Mutations in a minibinder against a Burkholderia DUF2591 protein

The target is a DUF2591 domain-containing protein from Burkholderia, possibly a single domain of it.

Target sequence: MPPMRTDDLDSRELDYWTARALARDDLPIAFVALEPALVVTFSNGTAARMDARFAPSSRWADATDVLDRLIDVRSARDAHGTLSCVATFDADGTACAAREGHGSGPNLRTALLRAFVRARFGDEVEAMPGEPHVVRHGKLTRHEQGEPIPPHGPRDAEPEPNTIGSLPRQ

Starting binder sequence: GYYRFYYDPEYPDGKPGVNLEIPKDATLEEAKAAVKLAAQKYPDIVSPEVEDAFDQALELIEAQ

The two are predicted to dock like this:
Amino acid sequence: MPPMRTDDLDSRELDYWTARALARDDLPIAFVALEPALVVTFSNGTAARMDARFAPSSRWADATDVLDRLIDVRSARDAHGTLSCVATFDADGTACAAREGHGSGPNLRTALLRAFVRARFGDEVEAMPGEPHVVRHGKLTRHEQGEPIPPHGPRDAEPEPNTIGSLPRQ
Amino acid sequence: GYYRFYYDPEYPDGKPGVNLEIPKDATLEEAKAAVKLAAQKYPDIVSPEVEDAFDQALELIEAQ
């Protein structure tokens, strides 16, 4: 499969490369499933390391980690309604290396995600792999001694009842 | 004062929906926090109107 331009990433391809851009190089990231949607396990040590559907290209809830990295943004829309942005990101959450990227899309989320991937990987990325795999140190590992999907945290697997609303009065 | 971005076409009276309140003098960090909180509280609300409200909120802070 030929490489893709970062600004052409959409849907699952954008989701995949966003996940790759969020991961630290020294920690594994596991792509448990790639179709029909990504199922990803991030090895970041938080209680939220469950295997979960990851679709920042369609949901802000999944894009919030990218917002956490965002330091600065400028955006503009052209006459056709395409939004472009130039954004600066904290590359790995340590504030040691800010990186600038630019991206465009039909909305700010898409433009920011493309800018984020571009800040990490440049103007082009390889095609998304077709099979489940683990990435560590930028290299794909499958079926070898590569790290299996990390187990879920015991307590964070018990979600609250699905209630939208206020807490009781305190 | 706040800018308020609340919209759900099925519930024009605002129930249920997404409530995003941003102070008129908010910084980028405050706007990010507001969008993050709303998106995490209502992760399954993905209507174009809600997405547009989040985009507008961030664009407003940028323009200041």

All structures and binding effects described here are computed, and none has been measured.

1. Lys36Thr, Ala39Trp and Glu51Tyr together are expected to reduce affinity greatly. In the parent, here the starting binder, Lys36 forms a salt bridge with target Asp68, Ala39 rests against target Trp60, and Glu51 bonds to target Trp60 and Arg109. The mutant has no reliable docked position. Lost charge pairs and crowding at Trp60 are both plausible causes.

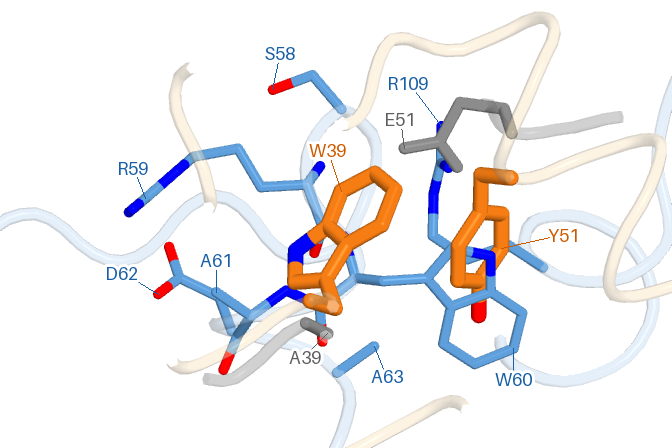
Glu51Tyr and Ala39Trp laid onto the parent's pose near target Arg59, Trp60 and Arg109, with old side chains gray, new ones orange and target residues blue. These views use one predicted model apiece and draw its polar contacts as dashes; the text follows the consensus of the predictions, so the two can differ.

2. With Pro43Tyr, Val46Tyr and Leu58Phe, predicted affinity falls steeply. The parent's loop meets target Arg59 through the backbone of Pro43 and the side chain of Val46, while Leu58, in the second helix, lies against target Trp60 and Leu108. Three aromatic rings may be too bulky here, though the mutant cannot be placed with confidence.

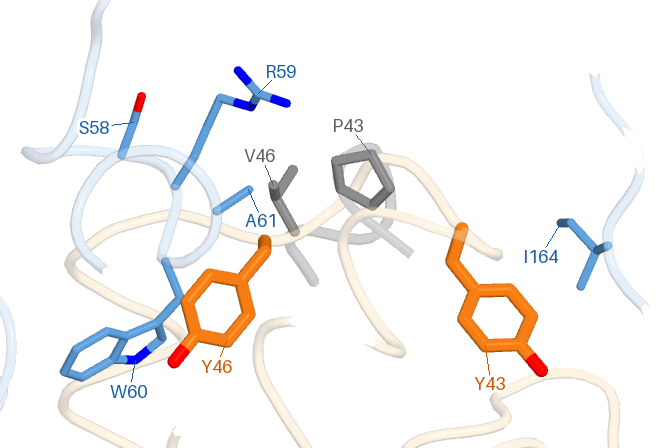
Pro43Tyr and Val46Tyr laid onto the parent's pose beside target Arg59, Trp60 and Ala61.

3. Glu59Gln is predicted to be neutral, and the parent is retained. In the second helix, Glu59 forms a salt bridge with target Arg77, whereas the uncharged glutamine only grazes target Ser75, Arg77 and Leu83. That charge pair therefore seems dispensable.

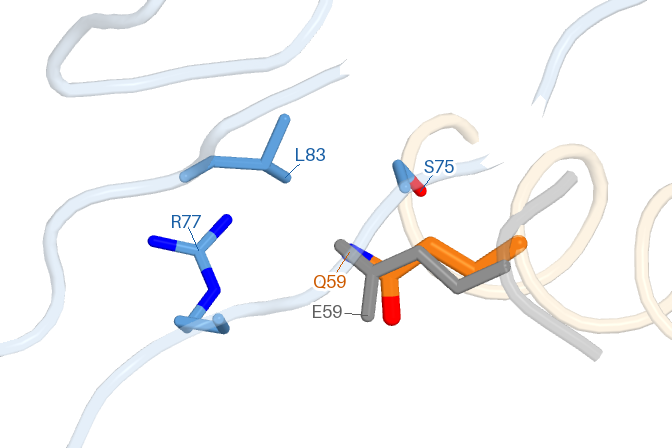
Glu59Gln with target Ser75, Arg77 and Leu83.

4. The mutant carrying Glu51Gln, Phe54Ile and Glu59Asp is far less likely to bind, by the model, and finds no dependable pose. It removes the charge that pairs with target Arg109, replaces a ring lying on target Trp60, and shortens the acid facing target Arg77. Since position 59 tolerates glutamine, the first two mutations are the likelier causes.

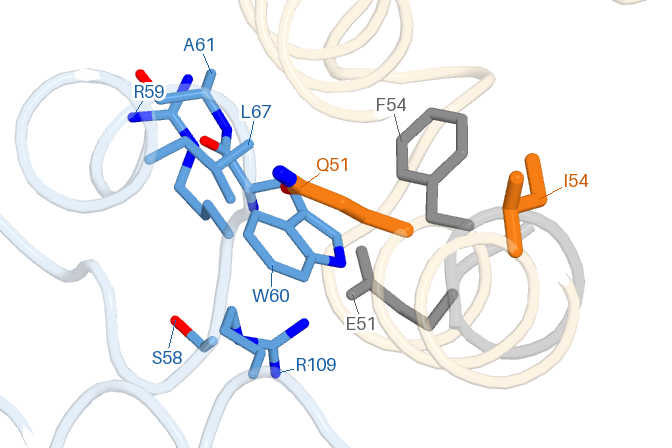
Glu51Gln and Phe54Ile laid onto the parent's pose near target Trp60, Leu67 and Arg109.

5. Ala39Gly is predicted to be deleterious, leaving the binding position uncertain. The methyl group of Ala39 projects from the first helix onto target Trp60. Glycine removes this nonpolar contact and also favors a helix less, so either effect could explain the loss.

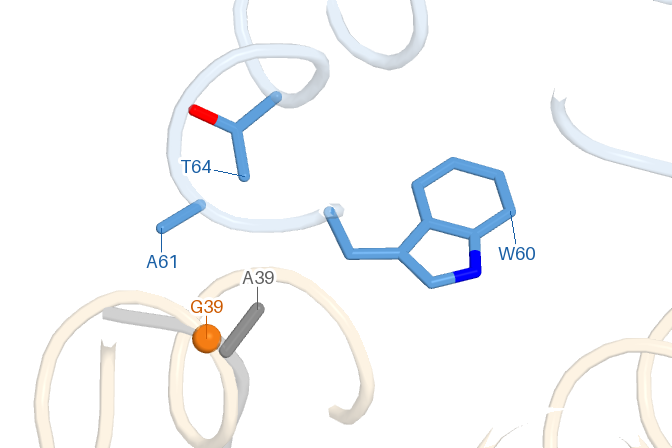
Ala39Gly laid onto the parent's pose beside target Trp60, Ala61 and Thr64.

6. Pro43Glu is expected to enhance affinity, and this mutant becomes the parent. The loop residue keeps its backbone hydrogen bond to target Arg59. Elsewhere, binder Glu51 now leans on Arg59 and binder Asp55 on target Trp60, while Val35, Lys36 and Val46 of the binder lose some packing. Glutamate forms no salt bridge, so the gain may come from a freer loop or a general attraction to the nearby arginine.

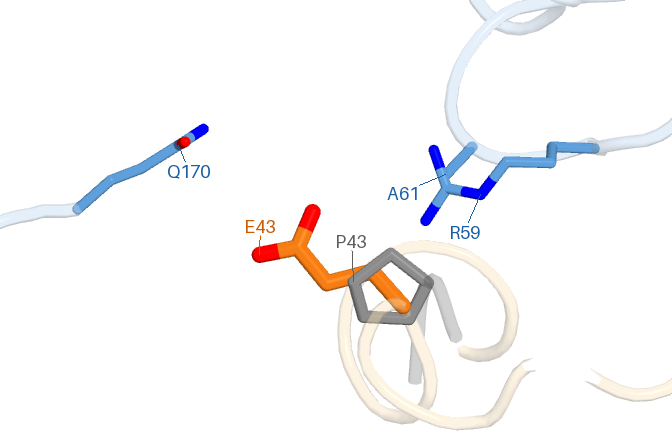
Pro43Glu with target Arg59, Ala61 and Gln170.

7. Predicted affinity falls with Ile45Val. Neither side chain at this loop position makes lasting contact with the target. Around target Arg109, binder Glu51 trades a backbone hydrogen bond for a salt bridge and binder Asp55 loses its packing. The missing methyl group may loosen the binder's own structure, but the contacts give no clear explanation.

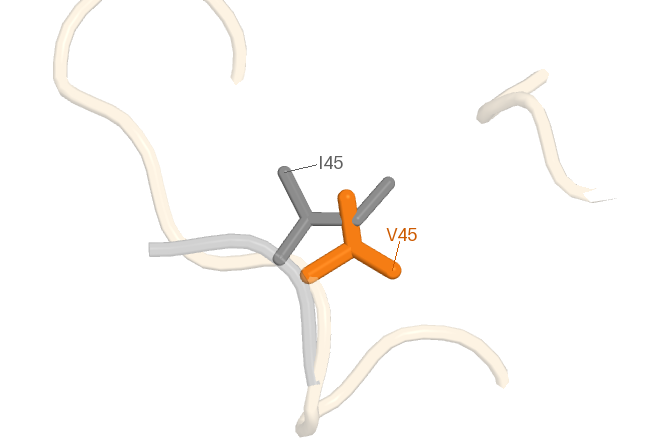
Ile45Val, with no target residue near enough to be drawn.

8. Tyr6Ser makes the binder less likely to bind, by the model. Position 6, in the first strand, stays off the target in both designs, yet the pose shifts and binder Glu51 and Asp55 each lose a contact with target Arg109. The ring may support the fold that presents the binding helices.

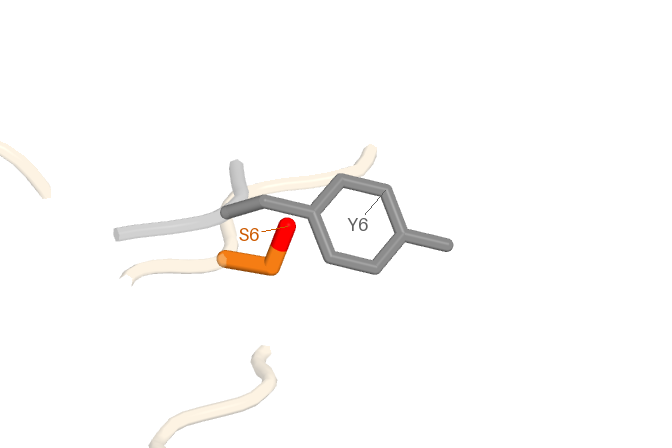
Tyr6Ser, with no target residue in drawing range.

9. Combining Glu51Gln with Asp55Tyr is predicted to be strongly deleterious, and no trustworthy complex emerges. In the parent, both acids hydrogen-bond to target Trp60, and Asp55 also holds target Arg109 by a salt bridge and a bond to its main chain. Removing both charges and inserting a large ring probably breaks this network, although the two effects cannot be separated.

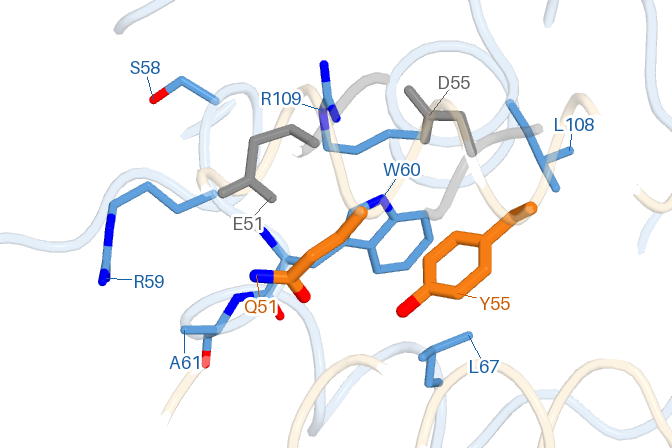
Asp55Tyr and Glu51Gln laid onto the parent's pose near target Trp60, Leu108 and Arg109.

10. For Glu43Gln, Leu58Ser and Glu59Gly together, predicted affinity falls sharply. The binder docks differently, with Gln43 against target Ala61 in place of the backbone bond to target Arg59. Ser58 gives up leucine's packing on target Trp60 and Leu108, and Gly59 loses target Arg77, Leu83 and Leu108. Stripping two neighboring helical side chains plausibly removes a nonpolar anchor, but no mutation is tested alone.

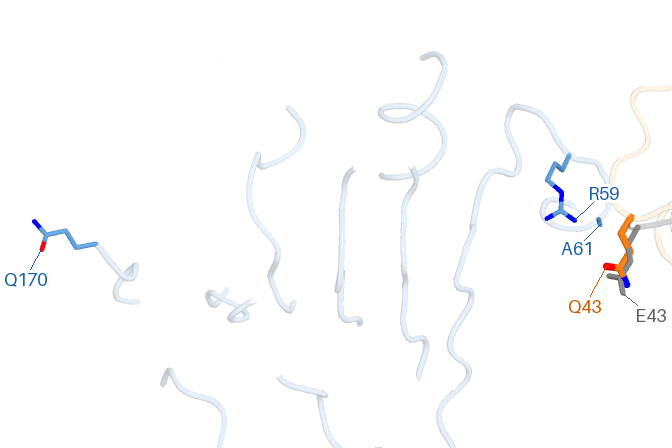
Glu43Gln with target Arg59, Ala61 and Gln170.

11. The pair Phe54Tyr and Ile61Val is predicted to be beneficial and is carried forward. Tyrosine preserves the aromatic packing on target Trp60, while position 61, also in the second helix, has no steady target contact before or after. Binder Val35 and Lys36 regain their packing on target Leu67 and Asp68, and binder Asp55 loses some of its own. The helices may seat slightly differently, with neither mutation clearly responsible.

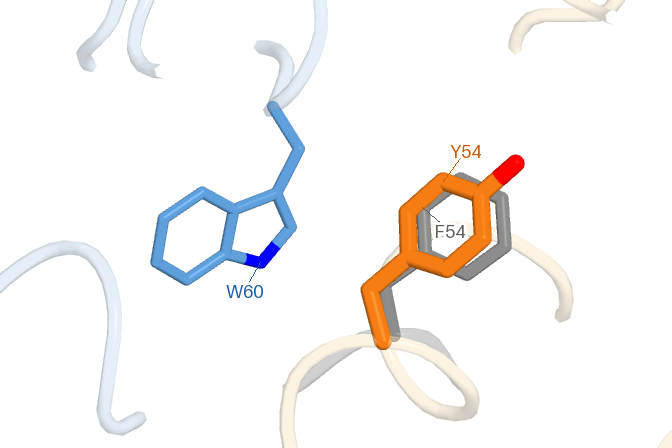
Phe54Tyr with target Trp60.

12. Glu51Leu with Asp55Gly is expected to reduce affinity markedly. Leu51 keeps only a backbone hydrogen bond to target Trp60, and Gly55 merely brushes target Trp60 and Leu108. Both links to target Arg109 disappear, and new contacts from binder Glu43 to target Arg59 and Trp60 do not compensate. As in mutant 9, the result suggests that this patch needs acidic side chains.

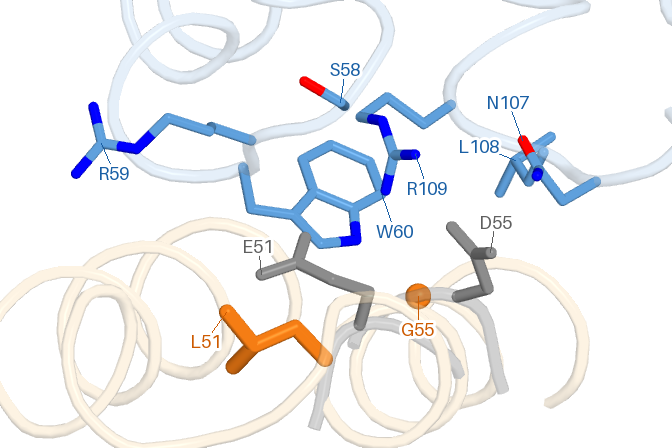
Glu51Leu and Asp55Gly with target Arg59, Trp60, Leu108 and Arg109.

13. Predicted affinity rises with Val50Ala, Ala53Val and Glu62Thr, giving a new parent. Positions 50 and 53 of the second helix stay off the target. Like glutamate, Thr62 touches target Val73 and hydrogen-bonds to target Ser75, but it adds a bond between the two backbones. The shorter side chain may let the helix end approach this target strand more closely. Binder Leu28 also gains packing on target Leu70, and binder Val35 moves from target Leu67 to Trp60. The credit belongs to the three mutations jointly.

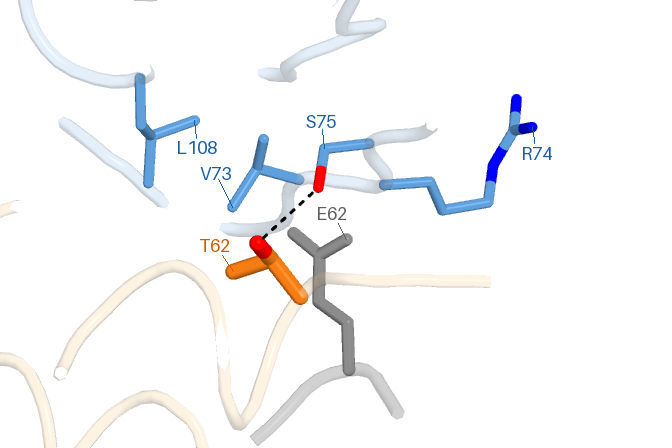
Glu62Thr with target Val73, Arg74, Ser75 and Leu108.

14. Leu28Ser is expected to reduce affinity. From the first helix, Leu28 covers target Leu70, Asp72 and Val73, whereas serine scarcely reaches Val73. Binder Ala39, Asp55 and Thr62 each lose a contact as well. A small polar group is probably a poor match for this largely nonpolar patch.

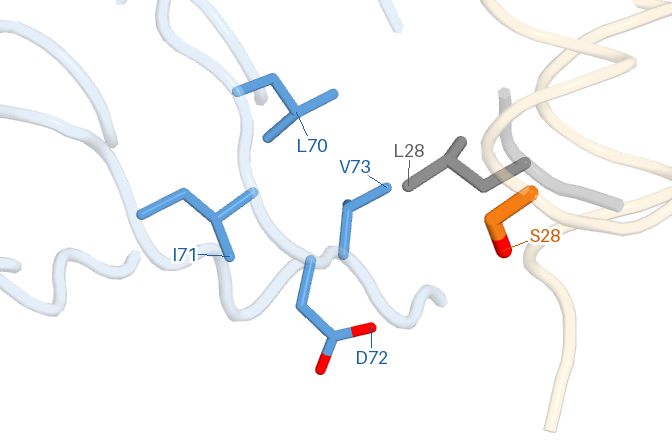
Leu28Ser with target Leu70, Ile71, Asp72 and Val73.

15. Pro12Glu leaves predicted affinity essentially unchanged, so the parent stays. Neither residue at this loop position engages the target steadily, which fits the lack of effect.

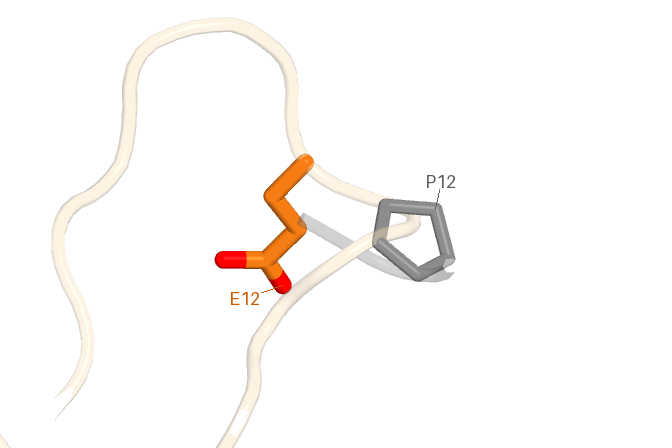
Pro12Glu, with the old binder laid onto the new pose and no target residue near enough to be drawn.

16. Asp8Asn is predicted to be neutral and is not kept. This loop residue has no lasting target contact with or without its charge. Binder Thr62 loses one hydrogen bond to target Ser75, at no evident cost.

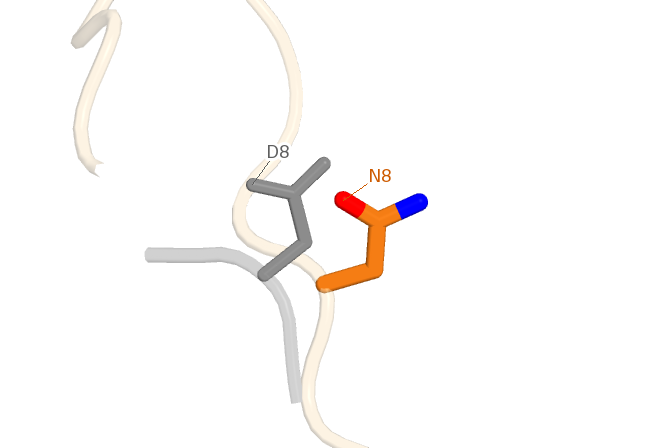
Asp8Asn, with no target residue close enough to appear.

The best design overall is mutant 13, which carries Pro43Glu, Val50Ala, Ala53Val, Phe54Tyr, Ile61Val and Glu62Thr. By the model, it is far more likely to bind than the starting binder, and its interface is predicted with confidence.

Final binder sequence: GYYRFYYDPEYPDGKPGVNLEIPKDATLEEAKAAVKLAAQKYEDIVSPEAEDVYDQALELVTAQ

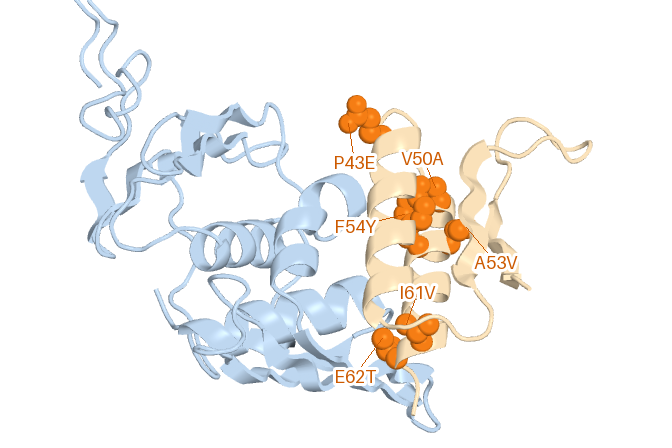
The final complex, with the target pale blue, the binder pale orange and side chains that differ from the start as orange spheres.

The predictions favor a binder whose two helices surround target Trp60 with nonpolar side chains: Val35, a small Ala39, an aromatic ring at 54 and Leu58. They also favor acids at binder positions 51 and 55, facing target Arg59, Trp60 and Arg109. Every mutant that replaces one or both acids has much lower predicted affinity, although each carries more than one mutation.

Around this center, the preferred design places Leu28 on target Leu70 and Val73, Lys32 against the backbone of target Leu67 and Leu70, and Lys36 opposite target Asp68. Glutamate is favored over proline at binder position 43, and Thr62 and Gln64 bond to the backbone of target Ser75. The charge at binder position 59 appears optional.

The predictions argue against glycine at binder position 39, serine at 28, and sets of mutations that add bulky rings around target Arg59 and Trp60 or strip the second helix of its contacting side chains. They also discourage shrinking binder Tyr6 or Ile45, which seem to matter without touching the target.